# Minibinder variants against a PTS sugar transporter subunit IIA

The surface that the binder covers on PTS sugar transporter subunit IIA from Enterocloster aldenensis is built from several helices, their adjoining loops and the end of the chain. It combines nonpolar leucine, methionine and phenylalanine side chains with glutamates and accessible backbone groups. The binder is a 91-residue minibinder that meets it with its first helix and two strands.

Target sequence: MLGIIATGHGNFATGMVSAVNLLAGGNPCVIPVDFEGTESEETLQRHLREAVDQLADCSSILFLTDILGGSPFKNAAVIKSAMENCSVLYGINLAMLVECVMRAQFPEQYEGNGWEESVRDILKSGMEMAGVF

Starting binder sequence: SKEGRRRIGRLYKEARDINRRDRRERRERRERGENNIPKTAAVFQTLSREVQLDEDGEEEAVYTVRLTILTVDKDGKATTEITEETIHVPQ

The two are predicted to dock like this:
């Protein structure tokens, strides 16, 4: 089962989860971790590790981060380096999060896909939903 | 049964596939120099999810879902098609 941790500056993570709940229904495997302006990086890392612990029953974990090089991204990358079946996406949008939630809730449409293929398809889906109409 | 779960997943992928085809086709036509290219956008939404007991006393999730398809033709005329379904998914 796919576990999802959304993390970013300020209310990015909680805001994204609030939005996806309206679009795709609640998913207990989606945990937001905000990085508040007064928090240390050590506190952020502790919260991210607590989120990972809450997803211990998931076979894979995907971090969705706001911006490349920010503290949420960097700390997620450190955690990922010590784990199997874990990946970090950066520069995410709402469509990417919706794709993740739908895959976690209704995995039958994605049977047989490898982890790397699944992560790249999630990224592609989000990028394809950003554009000029 | 798994039929409800497959139906919801299929509706979501249908919306995604519509958007992917539209983006690909519009890009190709633009590259050929075409103007006033028709557009299609689709969105899938879960409007509600409620847990209840079925006739056998087992828990089920009842989803209300919506698929919206917007089309804009070459003259700029827009039409919207909305489909809503209630789908029962065993827990």
């Amino acid at each position: 089962m796919l576990g999802i941790i959304a993390t970013g500056h300020g209310n990015f993570a909680t805001g994204m989860v609030s939005a996806v709940n309206l679009l795709a229904g609640g998913n207990p495997c989606v945990i937001p971790v905000d990085f508040e302006g007064t928090e240390s990086e050590e506190t952020l890392q502790r919260h991210l590790r607590e989120a990972v612990d809450q997803l211990a029953d998931c076979s894979s974990i995907l971090f969705l981060t706001d911006i490349l090089g920010g503290s949420p991204f960097k700390n997620a990358a450190v955690i990922k380096s010590a784990m199997e079946n874990c990946s970090v996406l950066y520069g995410i949008n709402l469509a990417m999060l919706v794709e993740c939630v739908m895959r976690a809730q209704f995995p039958e449409q994605y049977e047989g896909n490898g982890w790397e293929e699944s992560v790249r398809d999630i990224l592609k889906s989000g990028m394809e939903m950003a554009g000029v109409f | 049964s798994k039929e409800g779960r497959r139906r919801i997943g299929r509706l979501y992928k249908e919306a995604r596939d519509i958007n992917r085809r539209d983006r690909r086709e519009r890009r190709e036509r633009r590259e050929r120099g075409e103007n006033n290219i028709p557009k299609t956008a689709a969105v899938f939404q879960t409007l509600s999810r409620e847990v209840q007991l079925d006739e056998d006393g087992e828990e089920e999730a009842v989803y209300t879902v919506r698929l919206t398809i917007l089309t804009v033709d070459k003259d700029g005329k827009a039409t919207t098609e909305i489909t809503e379904e209630t789908i029962h998914v065993p827990q």

All structures and effects on binding described here are computed predictions, and none is an experimental result. Each design is made from and compared with the parent, meaning the best design up to that point.

## The binder's second strand and the middle of its helix

The first design, L70I, scores level with the parent. Binder Leu70 only grazes target Phe133, and isoleucine makes no lasting contact, so there appears to be little to lose. Leucine stays.

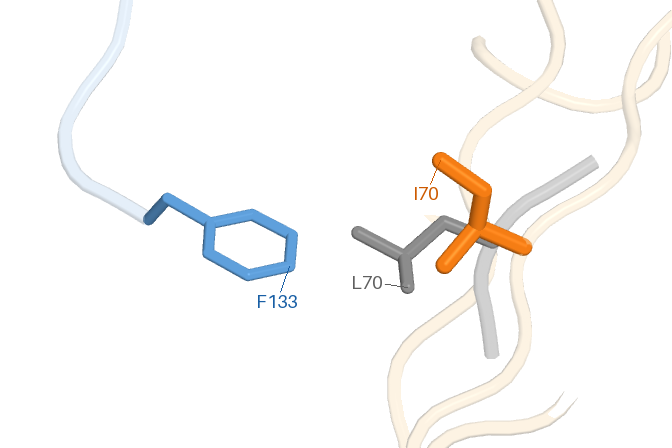
L70I beside target Phe133, with the old side chain gray, the new one orange and target residues blue, as in all the close-ups. Throughout, dashed lines are the polar contacts of just the one model drawn; the text goes by what most predictions agree on, which may be fewer bonds.

I8H gives a predicted loss. Binder Ile8 lies against target Phe106, whereas the histidine variant cannot be placed on the target with confidence. A more polar side chain may be a poorer partner for the phenyl ring.

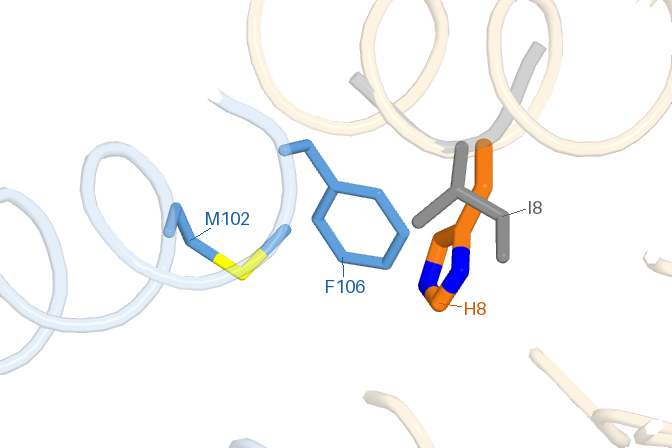
I8H with target Met102 and Phe106.

Y12R is expected to reduce affinity greatly. Binder Tyr12 rests on target Val98, Glu99 and Met102 and hydrogen bonds to Glu99. With arginine, no reliable binding mode emerges. Although arginine could in principle pair with the glutamate, charge seems unable to replace the fit of the ring.

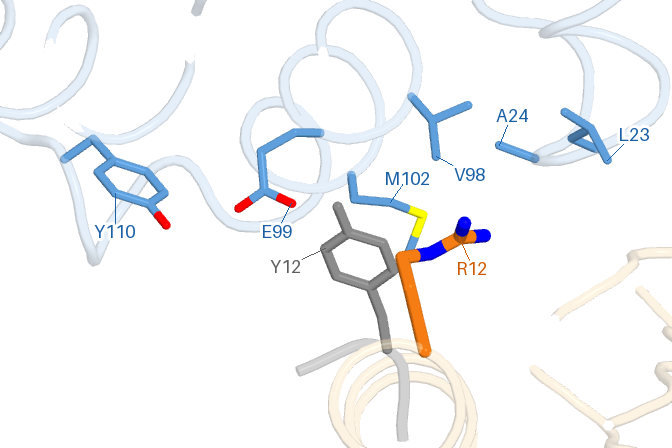
Y12R among target Leu23, Ala24, Val98, Glu99, Met102 and Tyr110.

At the same position, Y12A scores far below the parent. Alanine removes both the ring that covers the target helix and the hydroxyl available to target Glu99, and the complex is again uncertain. Since a small side chain fares as poorly as a long charged one, the likely cause is the missing tyrosine itself.

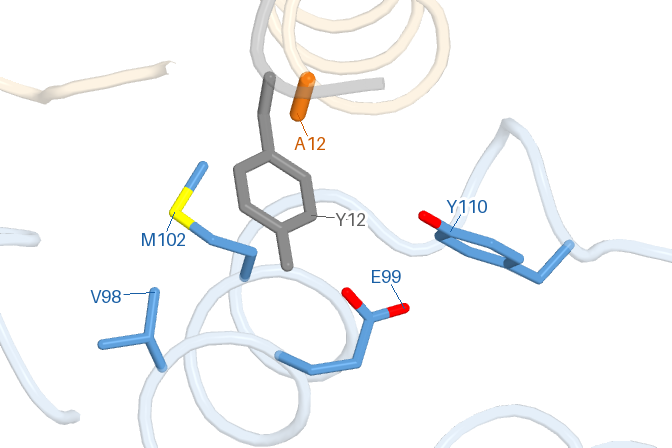
Y12A with target Val98, Glu99, Met102 and Tyr110.

V65I is predicted to be harmless. Neither valine nor isoleucine at this position on the binder's second strand keeps in contact with the target, so the extra methyl group has no evident partner. The starting design remains the parent.

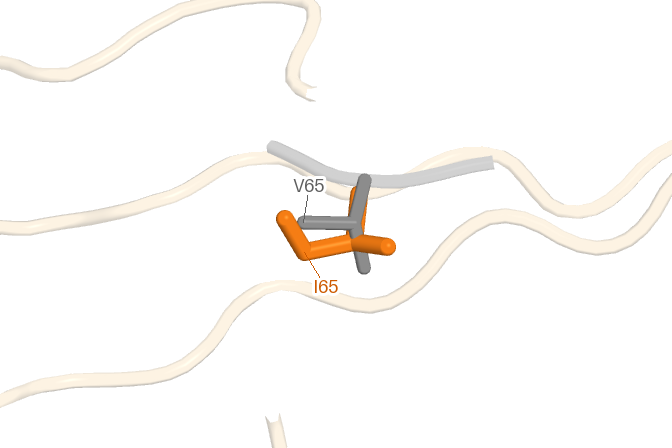
V65I, with no target residue near enough to be drawn.

## The first strand beside target Leu23

T46I brings a large predicted gain and becomes the parent. Binder Thr46 forms a backbone hydrogen bond with target Leu23 and sits against Ala24 and Gly25. Isoleucine keeps that bond and the Ala24 contact, but exchanges Gly25 for target Met102 and Phe106. The benefit probably comes from replacing a hydroxyl with hydrocarbon that reaches these nonpolar side chains. Elsewhere, binder Lys2 comes to lie against target Glu108.

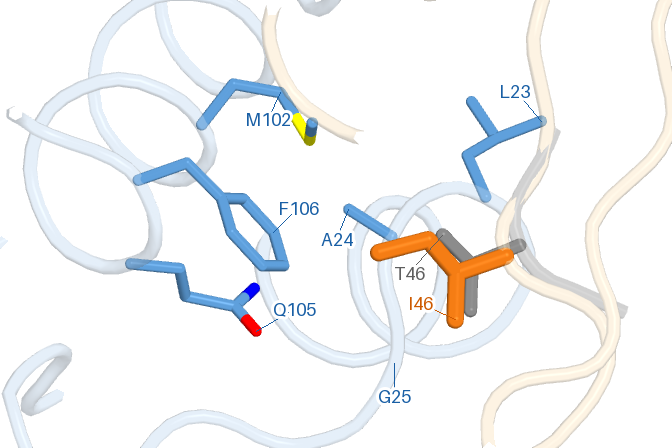
T46I with target Leu23, Ala24, Gly25, Met102, Gln105 and Phe106.

## Around target Glu108 and Glu128

K2A leaves predicted affinity essentially unchanged and is not kept. Binder Lys2, in the loop before the helix, leans on target Glu108, which alanine hardly reaches. That contact therefore seems to contribute little.

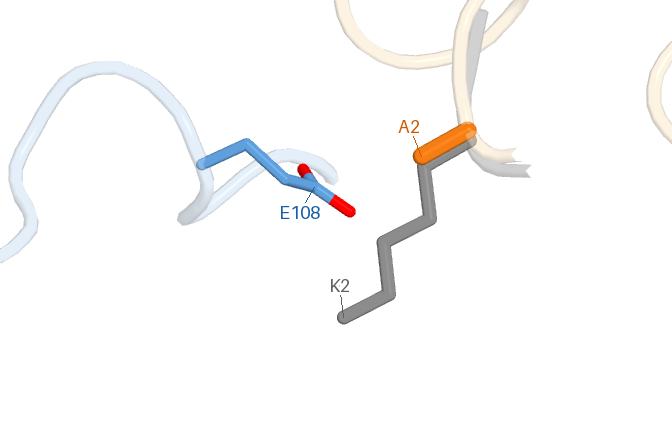
K2A beside target Glu108.

Together, R20V and A41I score below the parent. Binder Arg20 hydrogen bonds to target Ser125 and forms a salt bridge with Glu128, while valine retains only packing against Glu128. Binder Ile41 meets target Phe133 more fully than alanine does, but binder Lys39 loses its hydrogen bond to that residue and Val72 loses its packing there. Binder Arg16 gains a contact with target Ser125. The cost could lie in the lost polar bonds, the rearrangement around Phe133, or both.

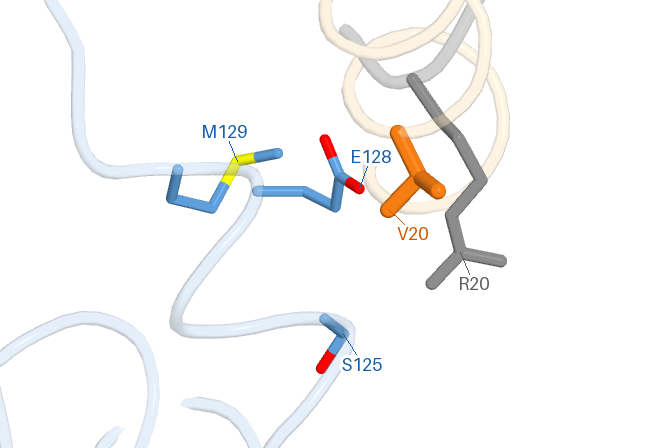
R20V with target Ser125, Glu128 and Met129.

R5N with R20H produces no appreciable predicted change. Binder Asn5 still lies against target Phe106 and Glu108, but a hydrogen bond to Glu108 replaces arginine's salt bridge, and the bond to the Gln105 backbone disappears. Binder His20 also gives up a salt bridge, instead hydrogen bonding to target Glu128 and the Ser125 backbone while touching both residues and Met129. Binder Arg26 newly engages target Val132 and Phe133. These exchanges may balance out, and the parent keeps both arginines.

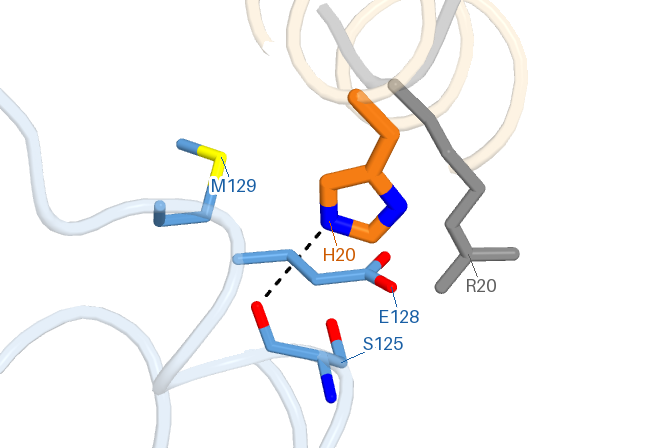
R20H with target Ser125, Glu128 and Met129.

The charge reversal K2E scores about the same as the parent. It puts a binder glutamate close to target Glu108, where repulsion might be expected. A loop near the chain's start may have room to accommodate this, which also fits the tolerance of alanine here.

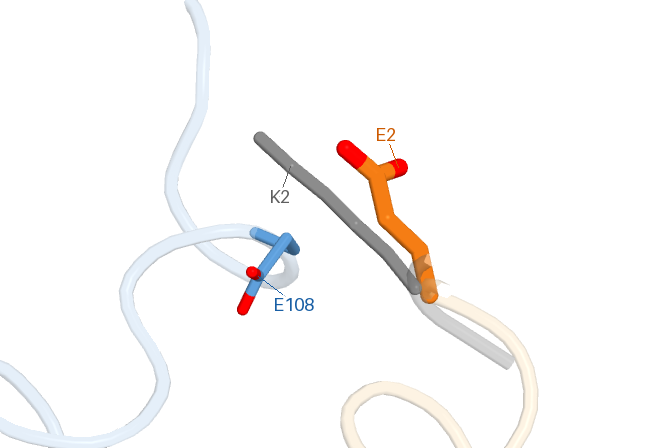
K2E beside target Glu108.

## Target Met129, Leu23 and Phe106

N19G is predicted to be neutral and is not carried forward. Binder Asn19 rests against target Met129, and glycine gives up that contact. Neither this loss nor glycine's usual tendency to loosen a helix shows in the outcome.

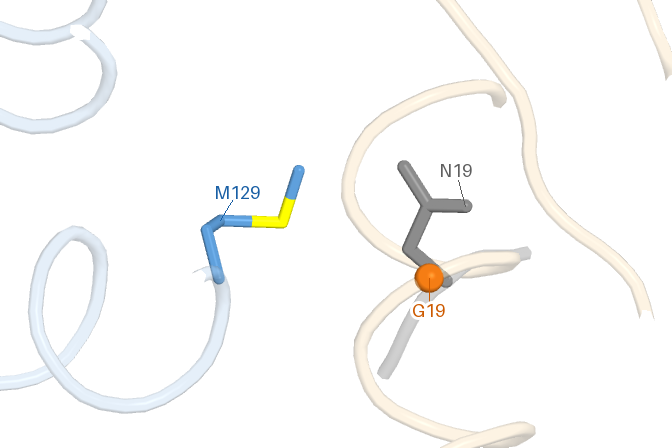
N19G beside target Met129.

Combining Q45L with the reversion I46T causes a large predicted loss. Binder Leu45 only brushes target Leu23, against which glutamine sits closely. Thr46 touches Leu23 but lacks isoleucine's contacts with target Ala24, Met102 and Phe106. The backbone bond to Leu23 passes to binder Leu47, suggesting that the strand slips, and binder Lys2, Lys13 and Arg23 lose packing contacts too. Binder Arg20 also ends up near the like charge of target Lys124. Removing isoleucine plausibly explains much of the loss, though a contribution from Q45L cannot be excluded.

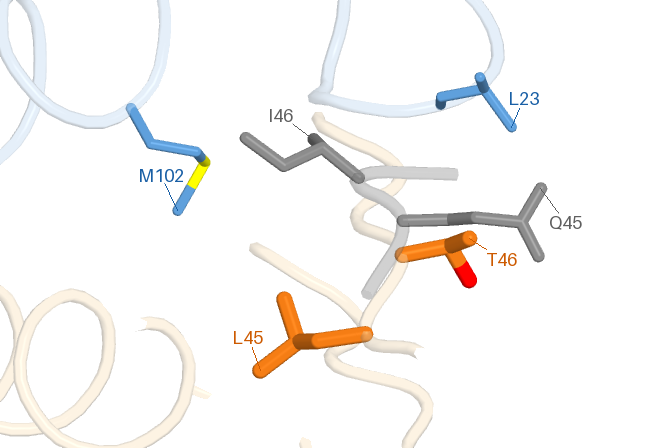
I46T and Q45L with target Leu23 and Met102, the old binder superimposed on the new pose.

The pair N19F and Y63I is expected to reduce affinity. Binder Phe19 contacts target Met129 just as asparagine does, finding no additional partner. Binder Ile63 loses tyrosine's contact with target Phe106, and binder Arg5 also leaves that ring, although Arg49 gains a hydrogen bond to target Gln105. Uncovering Phe106 is a reasonable explanation, but neither substitution is tested alone.

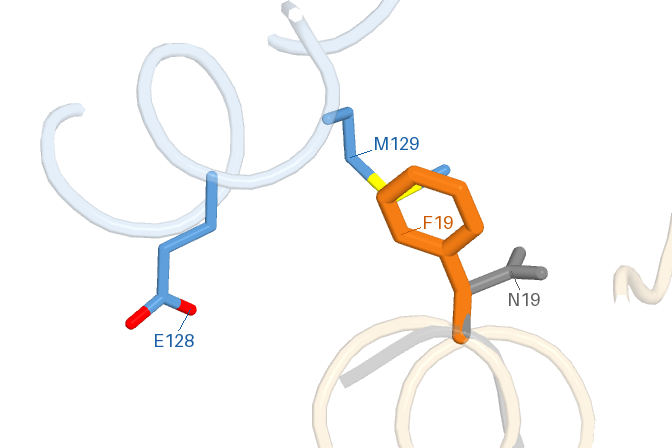
N19F with target Glu128 and Met129.

## The target helix bearing Glu99 and Met102

Y12W is predicted to be harmful. Binder Trp12 covers target Val98, Glu99 and Met102 as tyrosine does, but makes no hydrogen bond to Glu99. Binder Lys2 and Arg6 also lose interactions with target Glu108 and Gln109, respectively. The loss is smaller than with arginine or alanine, suggesting that an aromatic ring does part of the job and that tyrosine's size and hydroxyl supply the rest.

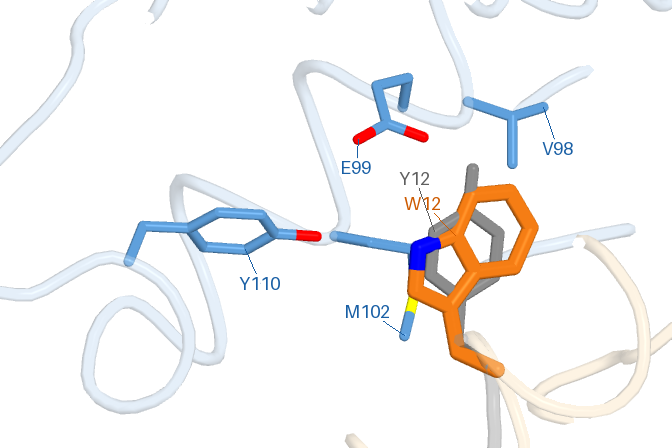
Y12W with target Val98, Glu99, Met102 and Tyr110.

A design carrying R16K and K39R scores on a par with the parent and is set aside. Binder Lys16 preserves the salt bridge to target Glu99 without arginine's close approach to the positive target Arg103. Binder Arg39 stays against target Phe133 but loses lysine's hydrogen bond to its backbone, and binder Arg20 loses its bond to target Ser125. The two substitutions may each be neutral, or their effects may cancel.

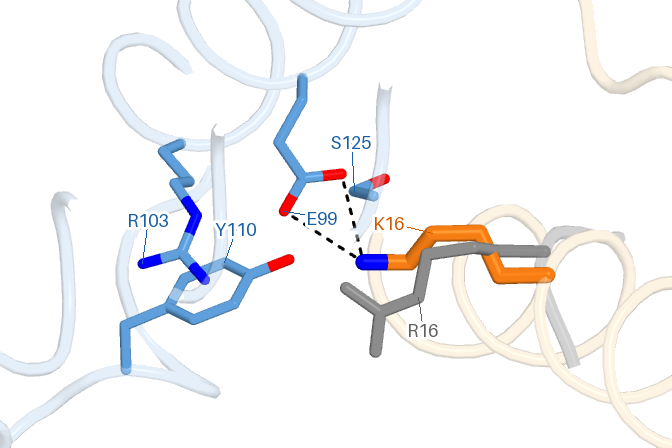
R16K with target Glu99, Arg103, Tyr110 and Ser125.

I46D is expected to reduce affinity sharply. Binder Asp46 retains the backbone bond to target Leu23 and the contact with Ala24, but no longer reaches Met102 or Phe106. With the backbone pairing intact, the side chain is the likely cause: a carboxylate supplies little nonpolar surface and is costly to shield from water.

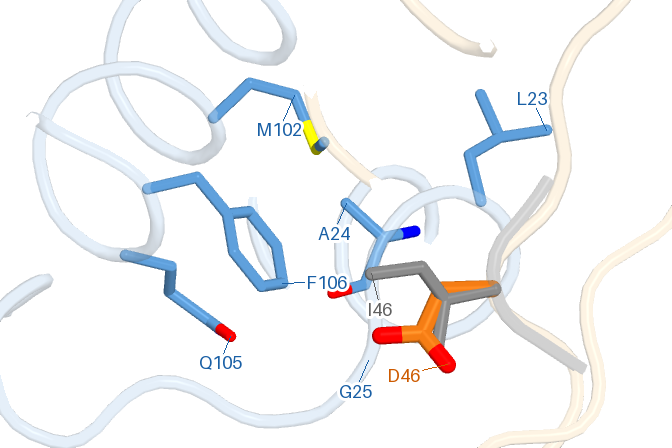
I46D with target Leu23, Ala24, Gly25, Met102, Gln105 and Phe106.

G9M scores above the parent and is carried forward alongside T46I. Binder Gly9 makes only glancing contact with target Phe106 and Gln109, whereas methionine settles against both and also reaches Met102 and Tyr110. Its flexible, nonpolar side chain appears to fill space that glycine leaves empty, and it may steady the helix as well. The predicted gain comes even though binder Lys2 and Arg6 lose their contacts with target Glu108, and Arg6 its bond to Gln109.

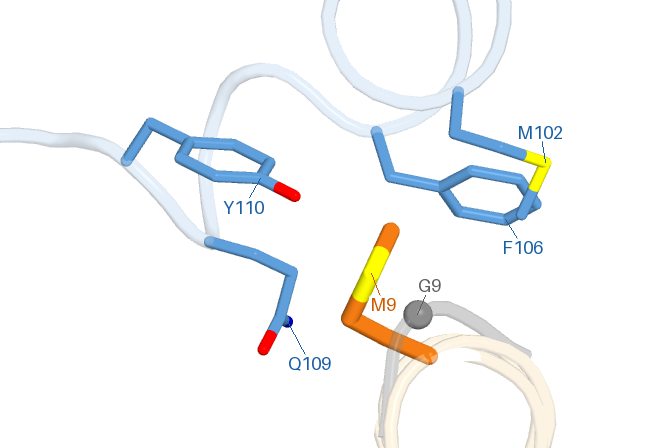
G9M with target Met102, Phe106, Gln109 and Tyr110.

## The strand pairing and the target's C-terminal segment

I46T combined with L70I gives a predicted loss. Binder Thr46 makes backbone bonds to target Leu23 and Gly25, but gives up isoleucine's contact with Met102. Binder Leu70 sits against target Phe133 in this parent, and Ile70 does not. A bond gained between binder Arg23 and the target Ala130 backbone does not make up the difference. The earlier single substitutions point to position 46 as the main cause, although Leu70 may matter more here than in the starting design.

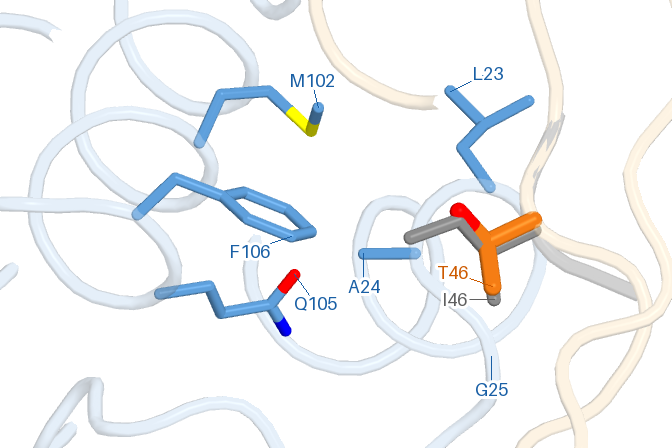
I46T with target Leu23, Ala24, Gly25, Met102, Gln105 and Phe106.

R16K together with R23K is predicted to be helpful, and both are kept. Binder Lys16 maintains the salt bridge to target Glu99 and adds a contact with Met129. Binder Arg23 simply lies against target Glu128 in the parent, while lysine hydrogen bonds to the backbone of Glu128 and Ala130, a suitable use of its amino group. The earlier neutral design containing R16K hints at a role for Lys23, but neither substitution is isolated. Arginine makes the same backbone bonds in the starting design, so the contacts explain the gain only in part.

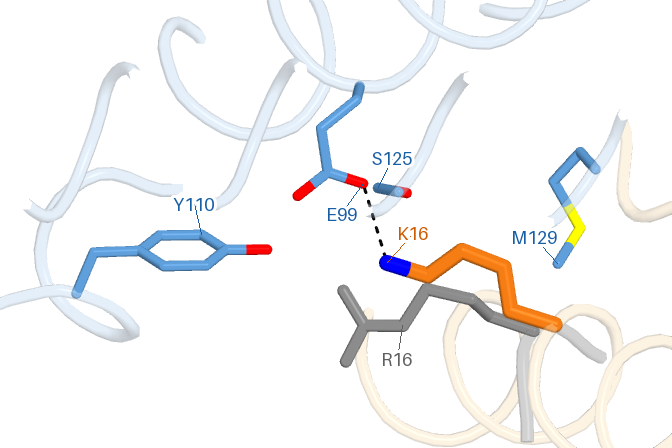
R16K with target Glu99, Tyr110, Ser125 and Met129.

## The interface as a whole

The best design overall carries G9M, R16K, R23K and T46I. It scores far above the starting design, and its interface is predicted with confidence.

Final binder sequence: SKEGRRRIMRLYKEAKDINRRDKRERRERRERGENNIPKTAAVFQILSREVQLDEDGEEEAVYTVRLTILTVDKDGKATTEITEETIHVPQ

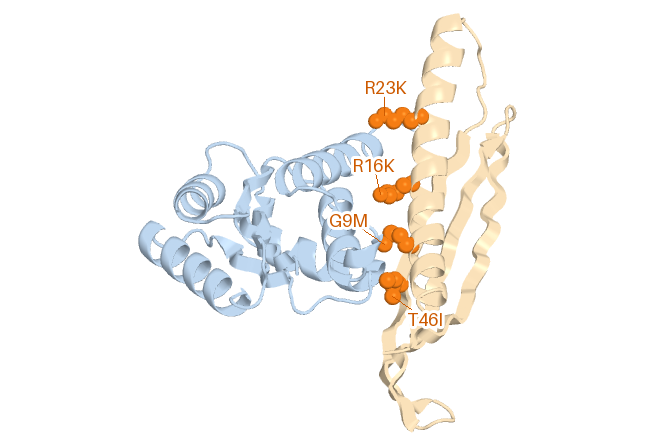
The whole final complex, with the target pale blue, the binder pale orange and the side chains that differ from the start shown as orange spheres.

The predictions favor, above all, nonpolar cover around target Met102 and Phe106. Binder position 46 does best with isoleucine, on a strand whose backbone bonds to target Leu23, and position 9 does better with methionine than with glycine. Position 12 favors tyrosine, which joins ring packing to a hydrogen bond with target Glu99. Binder Ile8 and Tyr63 are worth retaining against Phe106, though the evidence for Tyr63 comes from a paired substitution.

Around this center, the predictions favor side chains that donate hydrogen bonds: a positive residue at binder position 16 for target Glu99, arginine or possibly histidine at 20 for target Glu128, and lysine at 23, tested together with Lys16, for the nearby target backbone. Binder positions 2 and 65 tolerate the substitutions tried, and 19 tolerates glycine. The changes to avoid are threonine or aspartate at 46, histidine at 8, and arginine, alanine or tryptophan at 12. Combinations that strip the polar bonds from position 20 while disturbing the contacts around target Phe133 also call for caution.